A nanobody against a HicB family antitoxin from Eggerthella

Our target was a HicB family antitoxin from an Eggerthella toxin-antitoxin system, possibly just one domain of the full protein. The site brought together a helical face, neighbouring strands and their loops, and it was rich in acidic side chains and tyrosines.

The target sequence: MSEAGRSNMLSYRGYSTFVRYDTASGRLYGKLEGVRAYVDYELDDRYGSVEEAFREAVDDYLAYCEDAGIVPEKPYSGKFNVRVTPTLHAAAAAKADREGTTLNNVVKEALAAYV

The starting binder, a nanobody of 126 residues: QVQLQESGGGLVAAGGSLRLSCAASGNPISLYIMGWYRQAPGKERELVASITRTGRTNYADSVKGRFTISRDNAKNTVYLAMASLKPEDTAVYYCAAGNQLSLRGGGRDASSYDYWGQGTQVTVSS

Co-folded model of the target and the binder:
């Protein structure tokens, strides 16, 4: 799981989604993550795959933004600030030193394991 | 705000063809998901076809293979090409435009469309 990343995640043109299952309809669906606009999709007879449905939603959103004169919202960049205790900071730094890696990588691996 | 005006309806023999046009004014249709609906006497309004901003189409099962929706953003017009017409296709046909960014439901829910035309009558004689 952590080695290959999440199997329900898709990416396209800088946007990402987590594919979900709607038990009432029996359909795969999702939304664009990291944007305030609610842009969603579902796999139905229009599409051969849920990836195709997702890509259409991204393309449709971007077409709307272009024609409306709106700058598309940027999704999550992968950069963010956190505040941790000095003790946790020191422990993470010590782990990075022991393993010959970076503090960023230690935090990244910890987040991937926890979420 | 967009205003929609249908044209091209009329009387046609079974097996015939007809092309409906929906001319838009006030706003460019490129801002909208577009659809064609129809309502026969005594029936509820039903989706015939819809088209996303990027050209992805959806059709009612009863018209698949016979009807084609298209959009021409440069002319601000949506079309419904109807072929192999049947008496059951007799209805008032409405053009609709929606603001939504949701692509769930295939455009089937009429409440998802914010703007509607006045309708054009299509009558298919047997």
């Amino acid at each position: 799981m952590s080695e290959a990343g999440r199997s329900n995640m898709l990416s396209y043109r800088g946007y990402s989604t987590f594919v979900r299952y709607d038990t009432a309809s029996g359909r795969l669906y999702g939304k664009l993550e990291g944007v305030r606009a609610y842009v969603d999709y579902e796999l139905d007879d229009r599409y051969g795959s849920v990836e195709e449905a997702f890509r259409e939603a991204v393309d449709d959103y971007l077409a709307y933004c272009e024609d409306a004169g709106i700058v598309p919202e940027k999704p999550y960049s992968g950069k963010f600030n956190v505040r941790v205790t000095p003790t946790l900071h020191a422990a993470a730094a010590a782990k990075a030193d022991r393993e010959g890696t970076t503090l960023n990588n230690v935090v990244k691996e910890a987040l991937a394991a926890y979420v | 705000q967009v205003q929609l005006q249908e044209s091209g309806g009329g009387l046609v023999a079974a097996g015939g063809s007809l092309r409906l046009s929906c001319a838009a004014s006030g706003n460019p249709i490129s801002l909208y998901i577009m659809g064609w609906y129809r309502q026969a006497p005594g029936k509820e309004r039903e989706l015939v076809a819809s088209i996303t901003r990027t050209g992805r189409t959806n059709y009612a099962d009863s018209v698949k293979g016979r009807f084609t929706i298209s959009r021409d953003n440069a002319k601000n017009t949506v079309y419904l090409a109807m072929a192999s017409l049947k008496p059951e296709d007799t209805a008032v046909y409405y053009c609709a435009a929606g603001n939504q960014l949701s692509l769930r439901g295939g455009g089937r829910d009429a409440s998802s469309y914010d703007y509607w035309g006045q309708g054009t009558q299509v009558t298919v004689s047997s």

Numbering ran sequentially along each chain, with no antibody scheme. On the target, the helical face included E56, A57, D60, Y61, Y64, D67 and A68, the strands carried D22, Y29 and D40 to E42, and the loops added V39, R46 and Y47. All three of the binder's CDR loops touched this surface. Every structure and every change in binding came from computational prediction, and nothing was measured.

1. We begin with R56Y in CDR2, which, relative to the starting design, probably bound better. The arginine had formed a salt bridge with target E52 and a hydrogen bond to the backbone of target R46. Tyrosine gave those up, hydrogen-bonded to E52 instead, and still lay against target Y47, E52 and E56. Packing may therefore have mattered more here than charge. This variant became the running best.

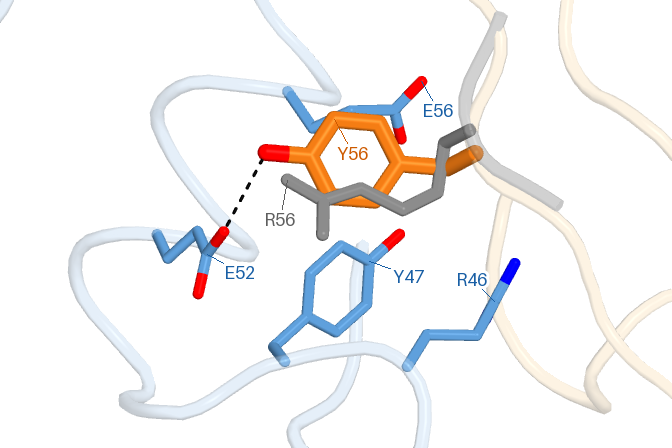
R56Y, with the old side chain in gray, the new one in orange, and target R46, Y47, E52 and E56 in blue. In every panel, a dashed line is a polar contact in that particular model; the discussion ignores those that don't recur across predictions.

2. The predicted effect of L101M, in CDR3, on affinity was strongly detrimental. Leucine had rested on a hydrophobic patch made of target V39, Y61 and Y64, and methionine reached the same residues. The contacts alone did not explain the loss, though a flexible, unbranched chain might have filled the patch less snugly.

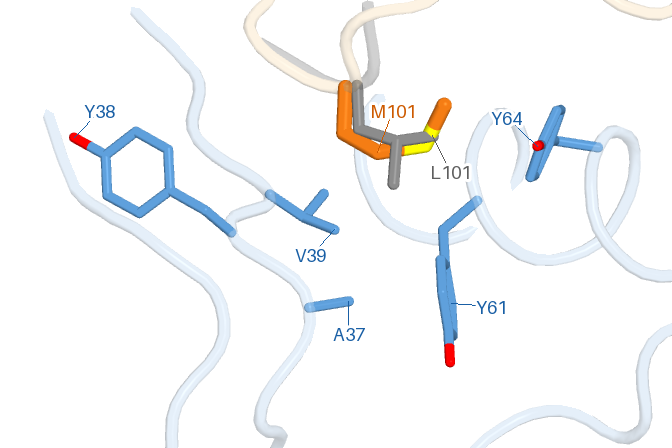
L101M beside target V39, Y61 and Y64.

3. It would seem from the prediction that L103F, also in CDR3, left affinity far lower. The leucine's backbone had hydrogen-bonded to target D40 and R46, while its side chain nestled against target E56, A57 and D60. With phenylalanine, the binder could not be placed reliably. Perhaps the rigid ring suited this space between strand and helix poorly.

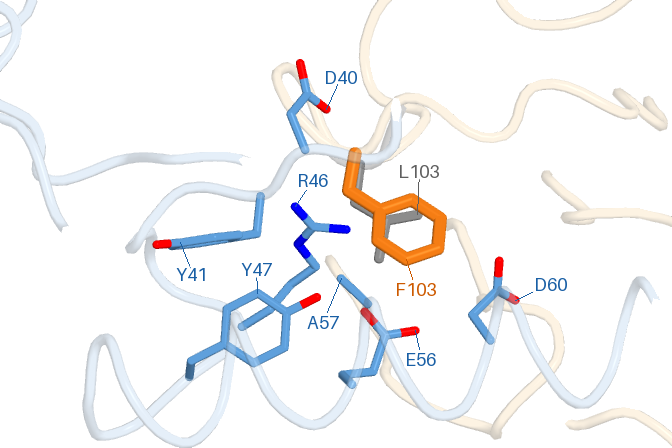
L103F among target D40, R46, E56, A57 and D60.

4. For G105D in CDR3, the computed result for binding was rough parity with the running best. The glycine's backbone hydrogen bond to target E42 disappeared, and aspartate only grazed E42 and R46. Elsewhere, binder R104 stopped packing against target D40, and like charges drew close: binder D61 to target D45, and binder R108 to target R27. These changes apparently cost little, but the edit was not kept.

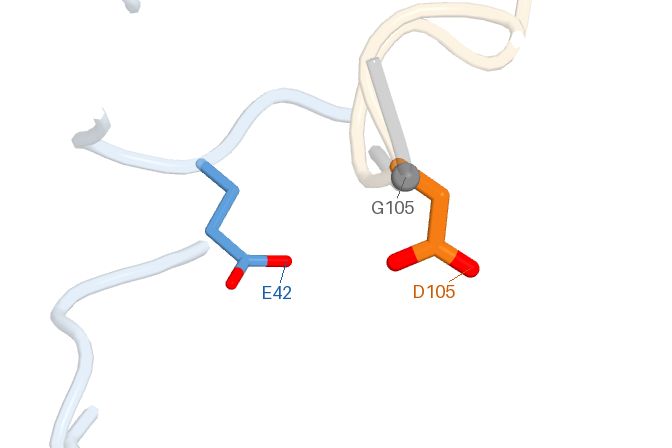
G105D next to target E42.

5. In silico, L31I in CDR1 raised affinity for the target. Leucine had leaned on target D67 and A68, and isoleucine kept both while also reaching target Y64. Moving the branch nearer the backbone plausibly improved the fit against the helix. The running best now carried L31I+R56Y.

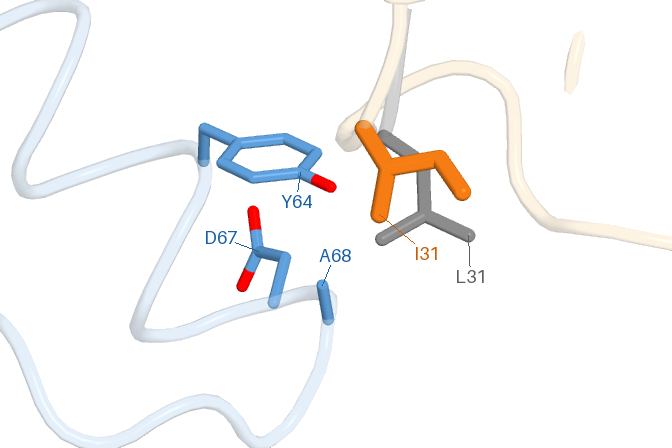
L31I beside target Y64, D67 and A68.

6. Relative to that running best, L101Y was predicted to bind far worse. Where leucine had sat against target V39, Y61 and Y64, tyrosine gave no dependable model of the complex. A ring might look attractive beside target tyrosines, but its bulk and hydroxyl may have been hard to accommodate.

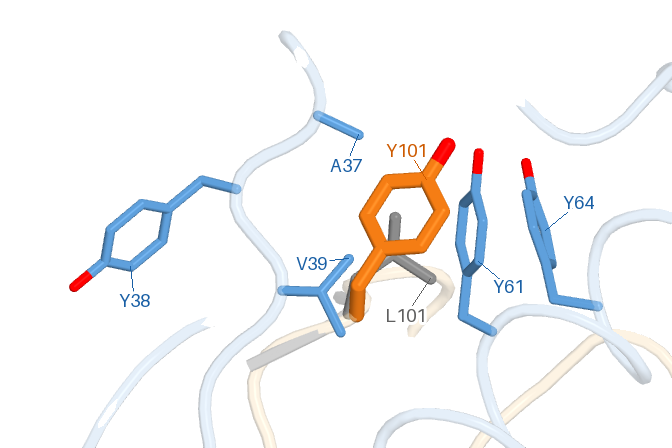
L101Y with target V39, Y61 and Y64.

7. The modelled effect of L103M on affinity was severely detrimental. The backbone hydrogen bonds to target D40 and R46 survived, as did packing on target A57 and D60, but the side chain left target E56 and touched target D40 and Y41. Since methionine is also hydrophobic, this suggested that leucine's particular shape mattered.

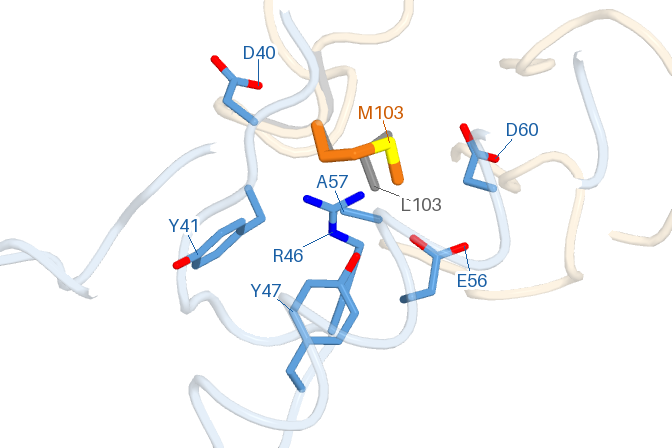
L103M among target D40, Y41, E56, A57 and D60.

8. S102Y in CDR3 would seem, by computation, to have left affinity much lower. Serine had hydrogen-bonded to target D40, and the tyrosine variant had no trustworthy binding pose. Tyrosine also offers a hydroxyl, but holds it much farther from the backbone, so a short polar side chain was probably the better match.

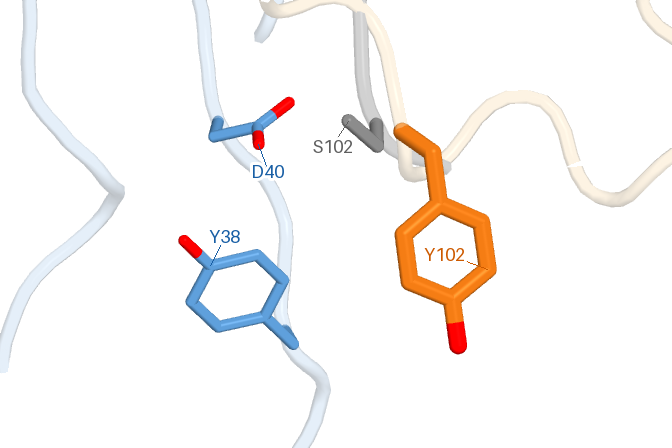
S102Y near target Y38 and D40.

9. For R53Q in CDR2, the predicted result was a large loss of binding against the running best. Arginine had made a salt bridge and a backbone hydrogen bond with target D60, and had packed on D60 and target Y64. Glutamine yielded no reliable pose. It could still donate hydrogen bonds, but it lacked the charge and reach that likely anchored this loop.

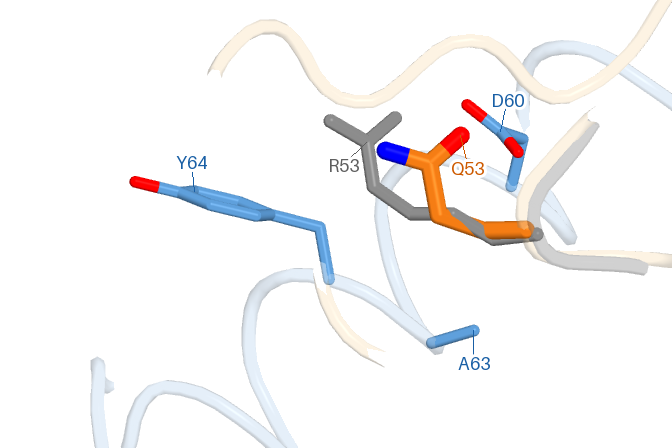
R53Q, laid onto the earlier design's pose, with target D60, A63 and Y64.

10. In silico, R104S in CDR3 lowered affinity sharply. This arginine had formed salt bridges with target D22 and E42 while lying across target Y29, D40, Y41 and E42. Serine kept a backbone hydrogen bond to D40, added a side-chain bond to it, and packed only against E42. That was apparently poor compensation for the lost charge pairing and aromatic contact.

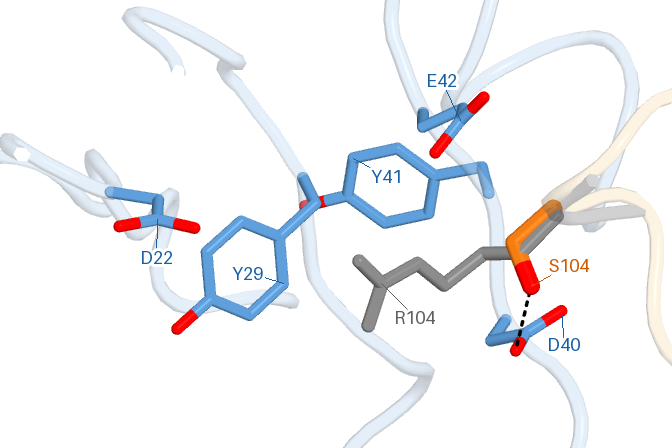
R104S with target D22, Y29, D40, Y41 and E42.

11. Compared with the running best, L103K was expected to bind far worse. Lysine did form salt bridges with target E56 and D60, but it lost the packing on target A57 and the backbone bonds were reduced, with none left to target R46. Binder T54 gained contact with target E56, while binder R53 lost its backbone bond to D60 and binder R104 slipped off target Y41. Even on an acidic surface, added charge seemed unable to replace a close fit.

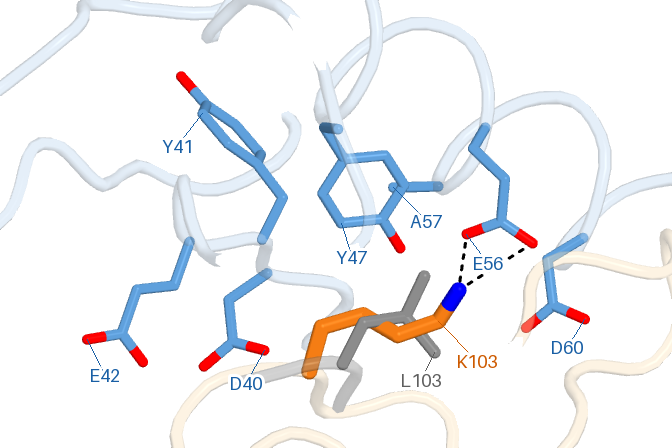
L103K among target D40, Y41, E56, A57 and D60.

12. The computed effect of R53N on affinity was heavily detrimental. In place of arginine's salt bridge to target D60 and its contact with target Y64, asparagine offered a short, neutral amide, and no convincing pose emerged. Together with the glutamine variant, this pointed to a need for length, positive charge or both.

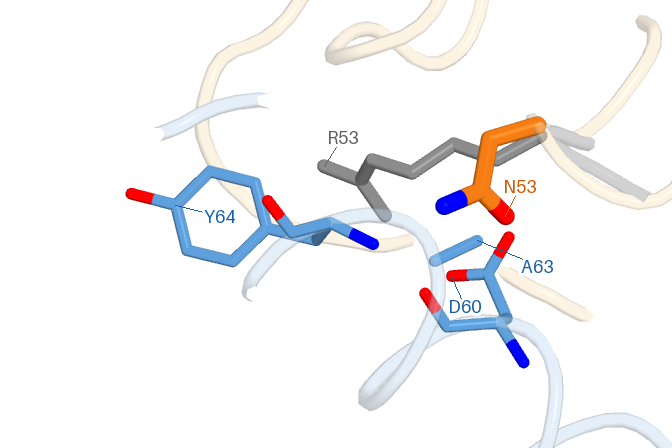
R53N, laid onto the earlier design's pose, with target D60, A63 and Y64.

13. It would seem that Y56I left predicted affinity higher. Isoleucine dropped the tyrosine's contact with target E52, hydrogen bond included, stayed against target Y47 and E56, and added packing on target R46. Binder T52 and L103 both lost contact with target E56, so the gain came despite some losses. As with tyrosine, the inference was that this position rewarded packing more than charge. The running best became L31I+R56I, counted from the start.

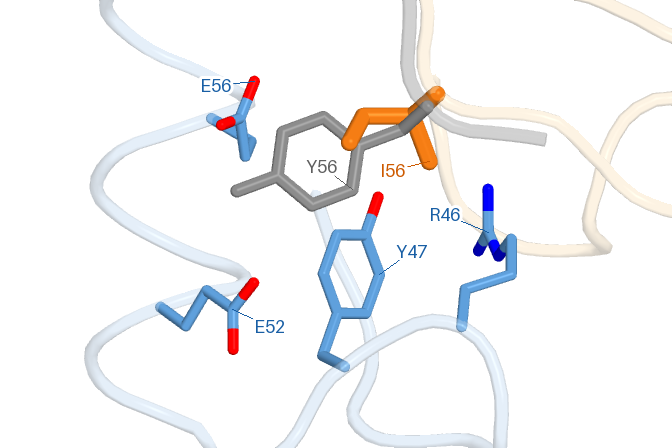
Y56I beside target R46, Y47, E52 and E56.

14. For L101I, the modelled result was a steep loss of binding relative to the new running best. Leucine's seat on target V39, Y61 and Y64 gave way to an uncertain pose. The two side chains differ only in where they branch, so this patch appeared to be selective for shape. The very swap that had helped at binder position 31 did not transfer.

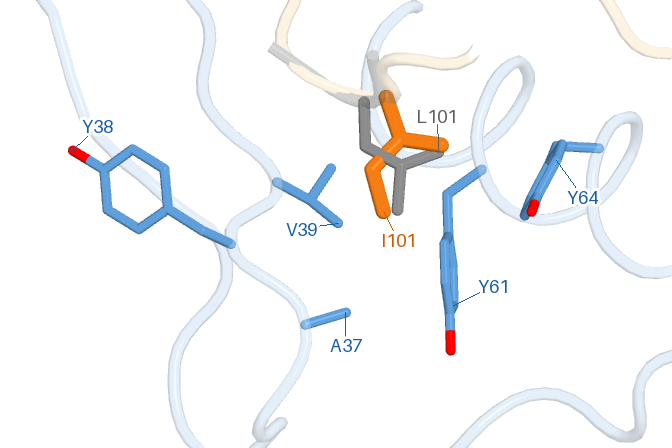
L101I with target V39, Y61 and Y64.

15. In silico, L103F, now made alongside binder I56, again lowered affinity greatly. This time there was a pose to inspect, and phenylalanine kept the leucine's backbone bonds to target D40 and R46 and its packing on target A57 and D60. Binder T54 even gained contact with D60, and binder L101 a backbone bond to D40. Those contacts did not account for the drop.

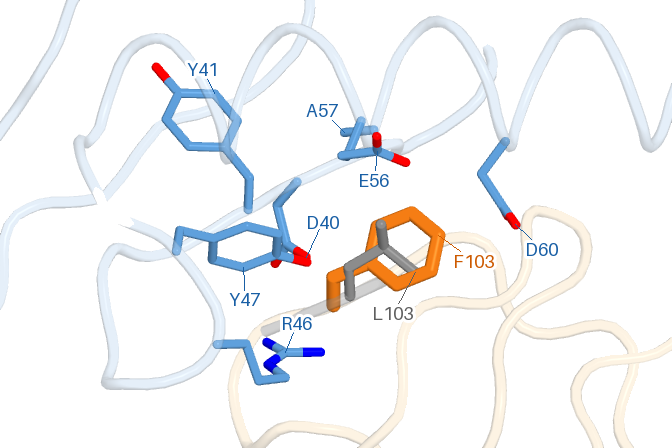
L103F among target D40, R46, A57 and D60.

16. Relative to the running best, T52K in CDR2 was predicted to bind much worse. Threonine had by now only brushed target D60, yet with lysine the binder found no credible placement. Acidic partners were nearby, but there may have been too little room for a long side chain.

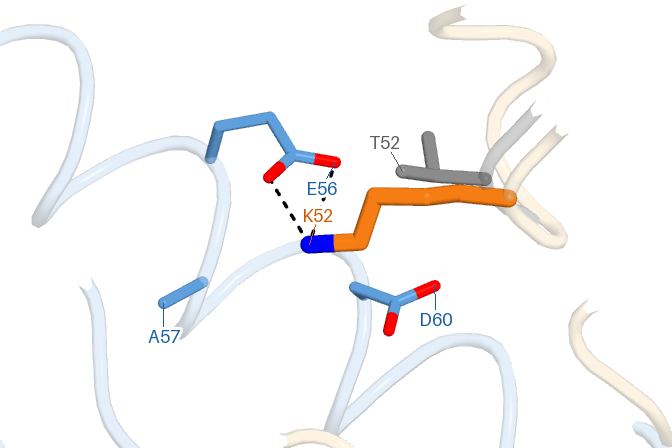
T52K near target E56, A57 and D60.

17. The expected effect of L103Q on affinity was detrimental, though not drastically so. Glutamine preserved the backbone bonds to target D40 and R46 and the contact with target A57, added packing on target D40 and Y41, and traded packing on target D60 for a hydrogen bond. Binder S30 lost its hydrogen bond to target D67. Like the other replacements here, it may have fitted less exactly than leucine.

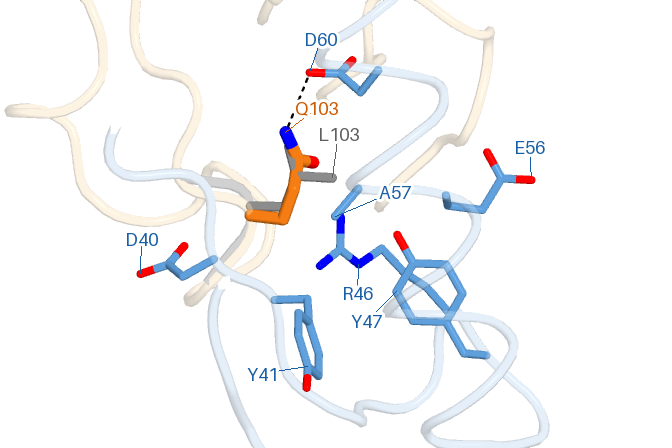
L103Q among target D40, Y41, A57 and D60.

18. It would seem that I31A left computed affinity far lower. In the running best, isoleucine lay against target D67 and A68, its earlier contact with target Y64 no longer evident. Alanine reached only D67, and although binder R53 picked up contact with target A63, that apparently did not replace the missing hydrophobic bulk.

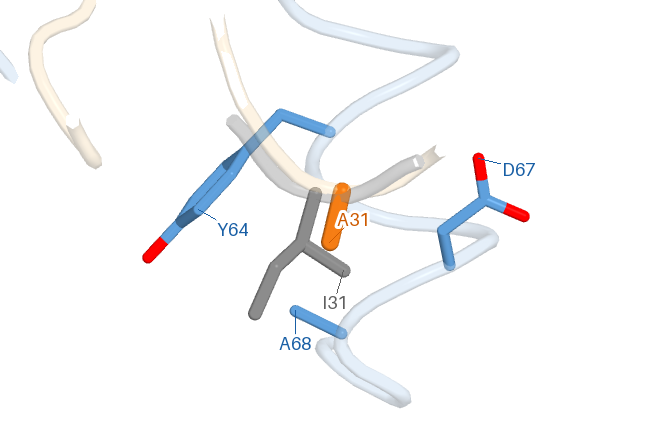
I31A beside target Y64, D67 and A68.

The best design overall was therefore L31I+R56I, from variant 13. It was predicted to bind far better than the start, with a confidently modelled interface.

Its sequence: QVQLQESGGGLVAAGGSLRLSCAASGNPISIYIMGWYRQAPGKERELVASITRTGITNYADSVKGRFTISRDNAKNTVYLAMASLKPEDTAVYYCAAGNQLSLRGGGRDASSYDYWGQGTQVTVSS

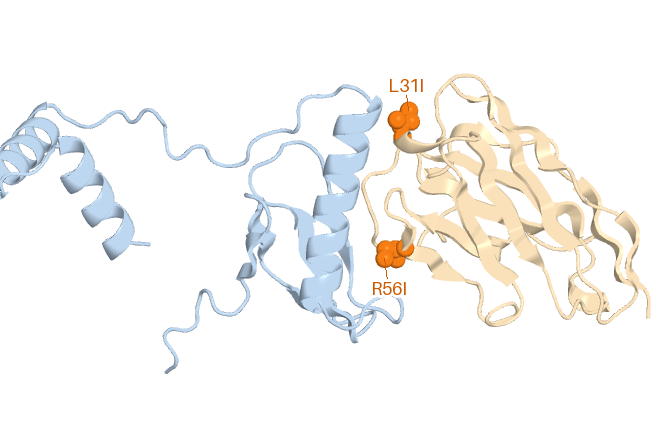
The final complex, with the target in pale blue, the binder in pale orange, and the side chains changed by L31I+R56I as orange spheres.

So what did this target want? The predictions favored a CDR3 with leucine at 101 on target V39, Y61 and Y64, a small serine at 102 bonded to target D40, and leucine at 103 against target A57 and D60, its backbone paired with D40. They favored arginine at binder 53, facing target D60, and at binder 104, facing target D22 and E42. Modelled binding improved with isoleucine at binder 31, against target D67 and A68, and at binder 56, against target R46, Y47 and E56.

The predictions argued against replacing either leucine, even conservatively, against short neutral residues at 53 or 104, and against shrinking 31 or putting tyrosine at 102. Nor did they favor adding lysine at 52 or 103, acidic though the site was. Positive charge was favored at specific anchors, and elsewhere the fit of the side chain seemed to count for more.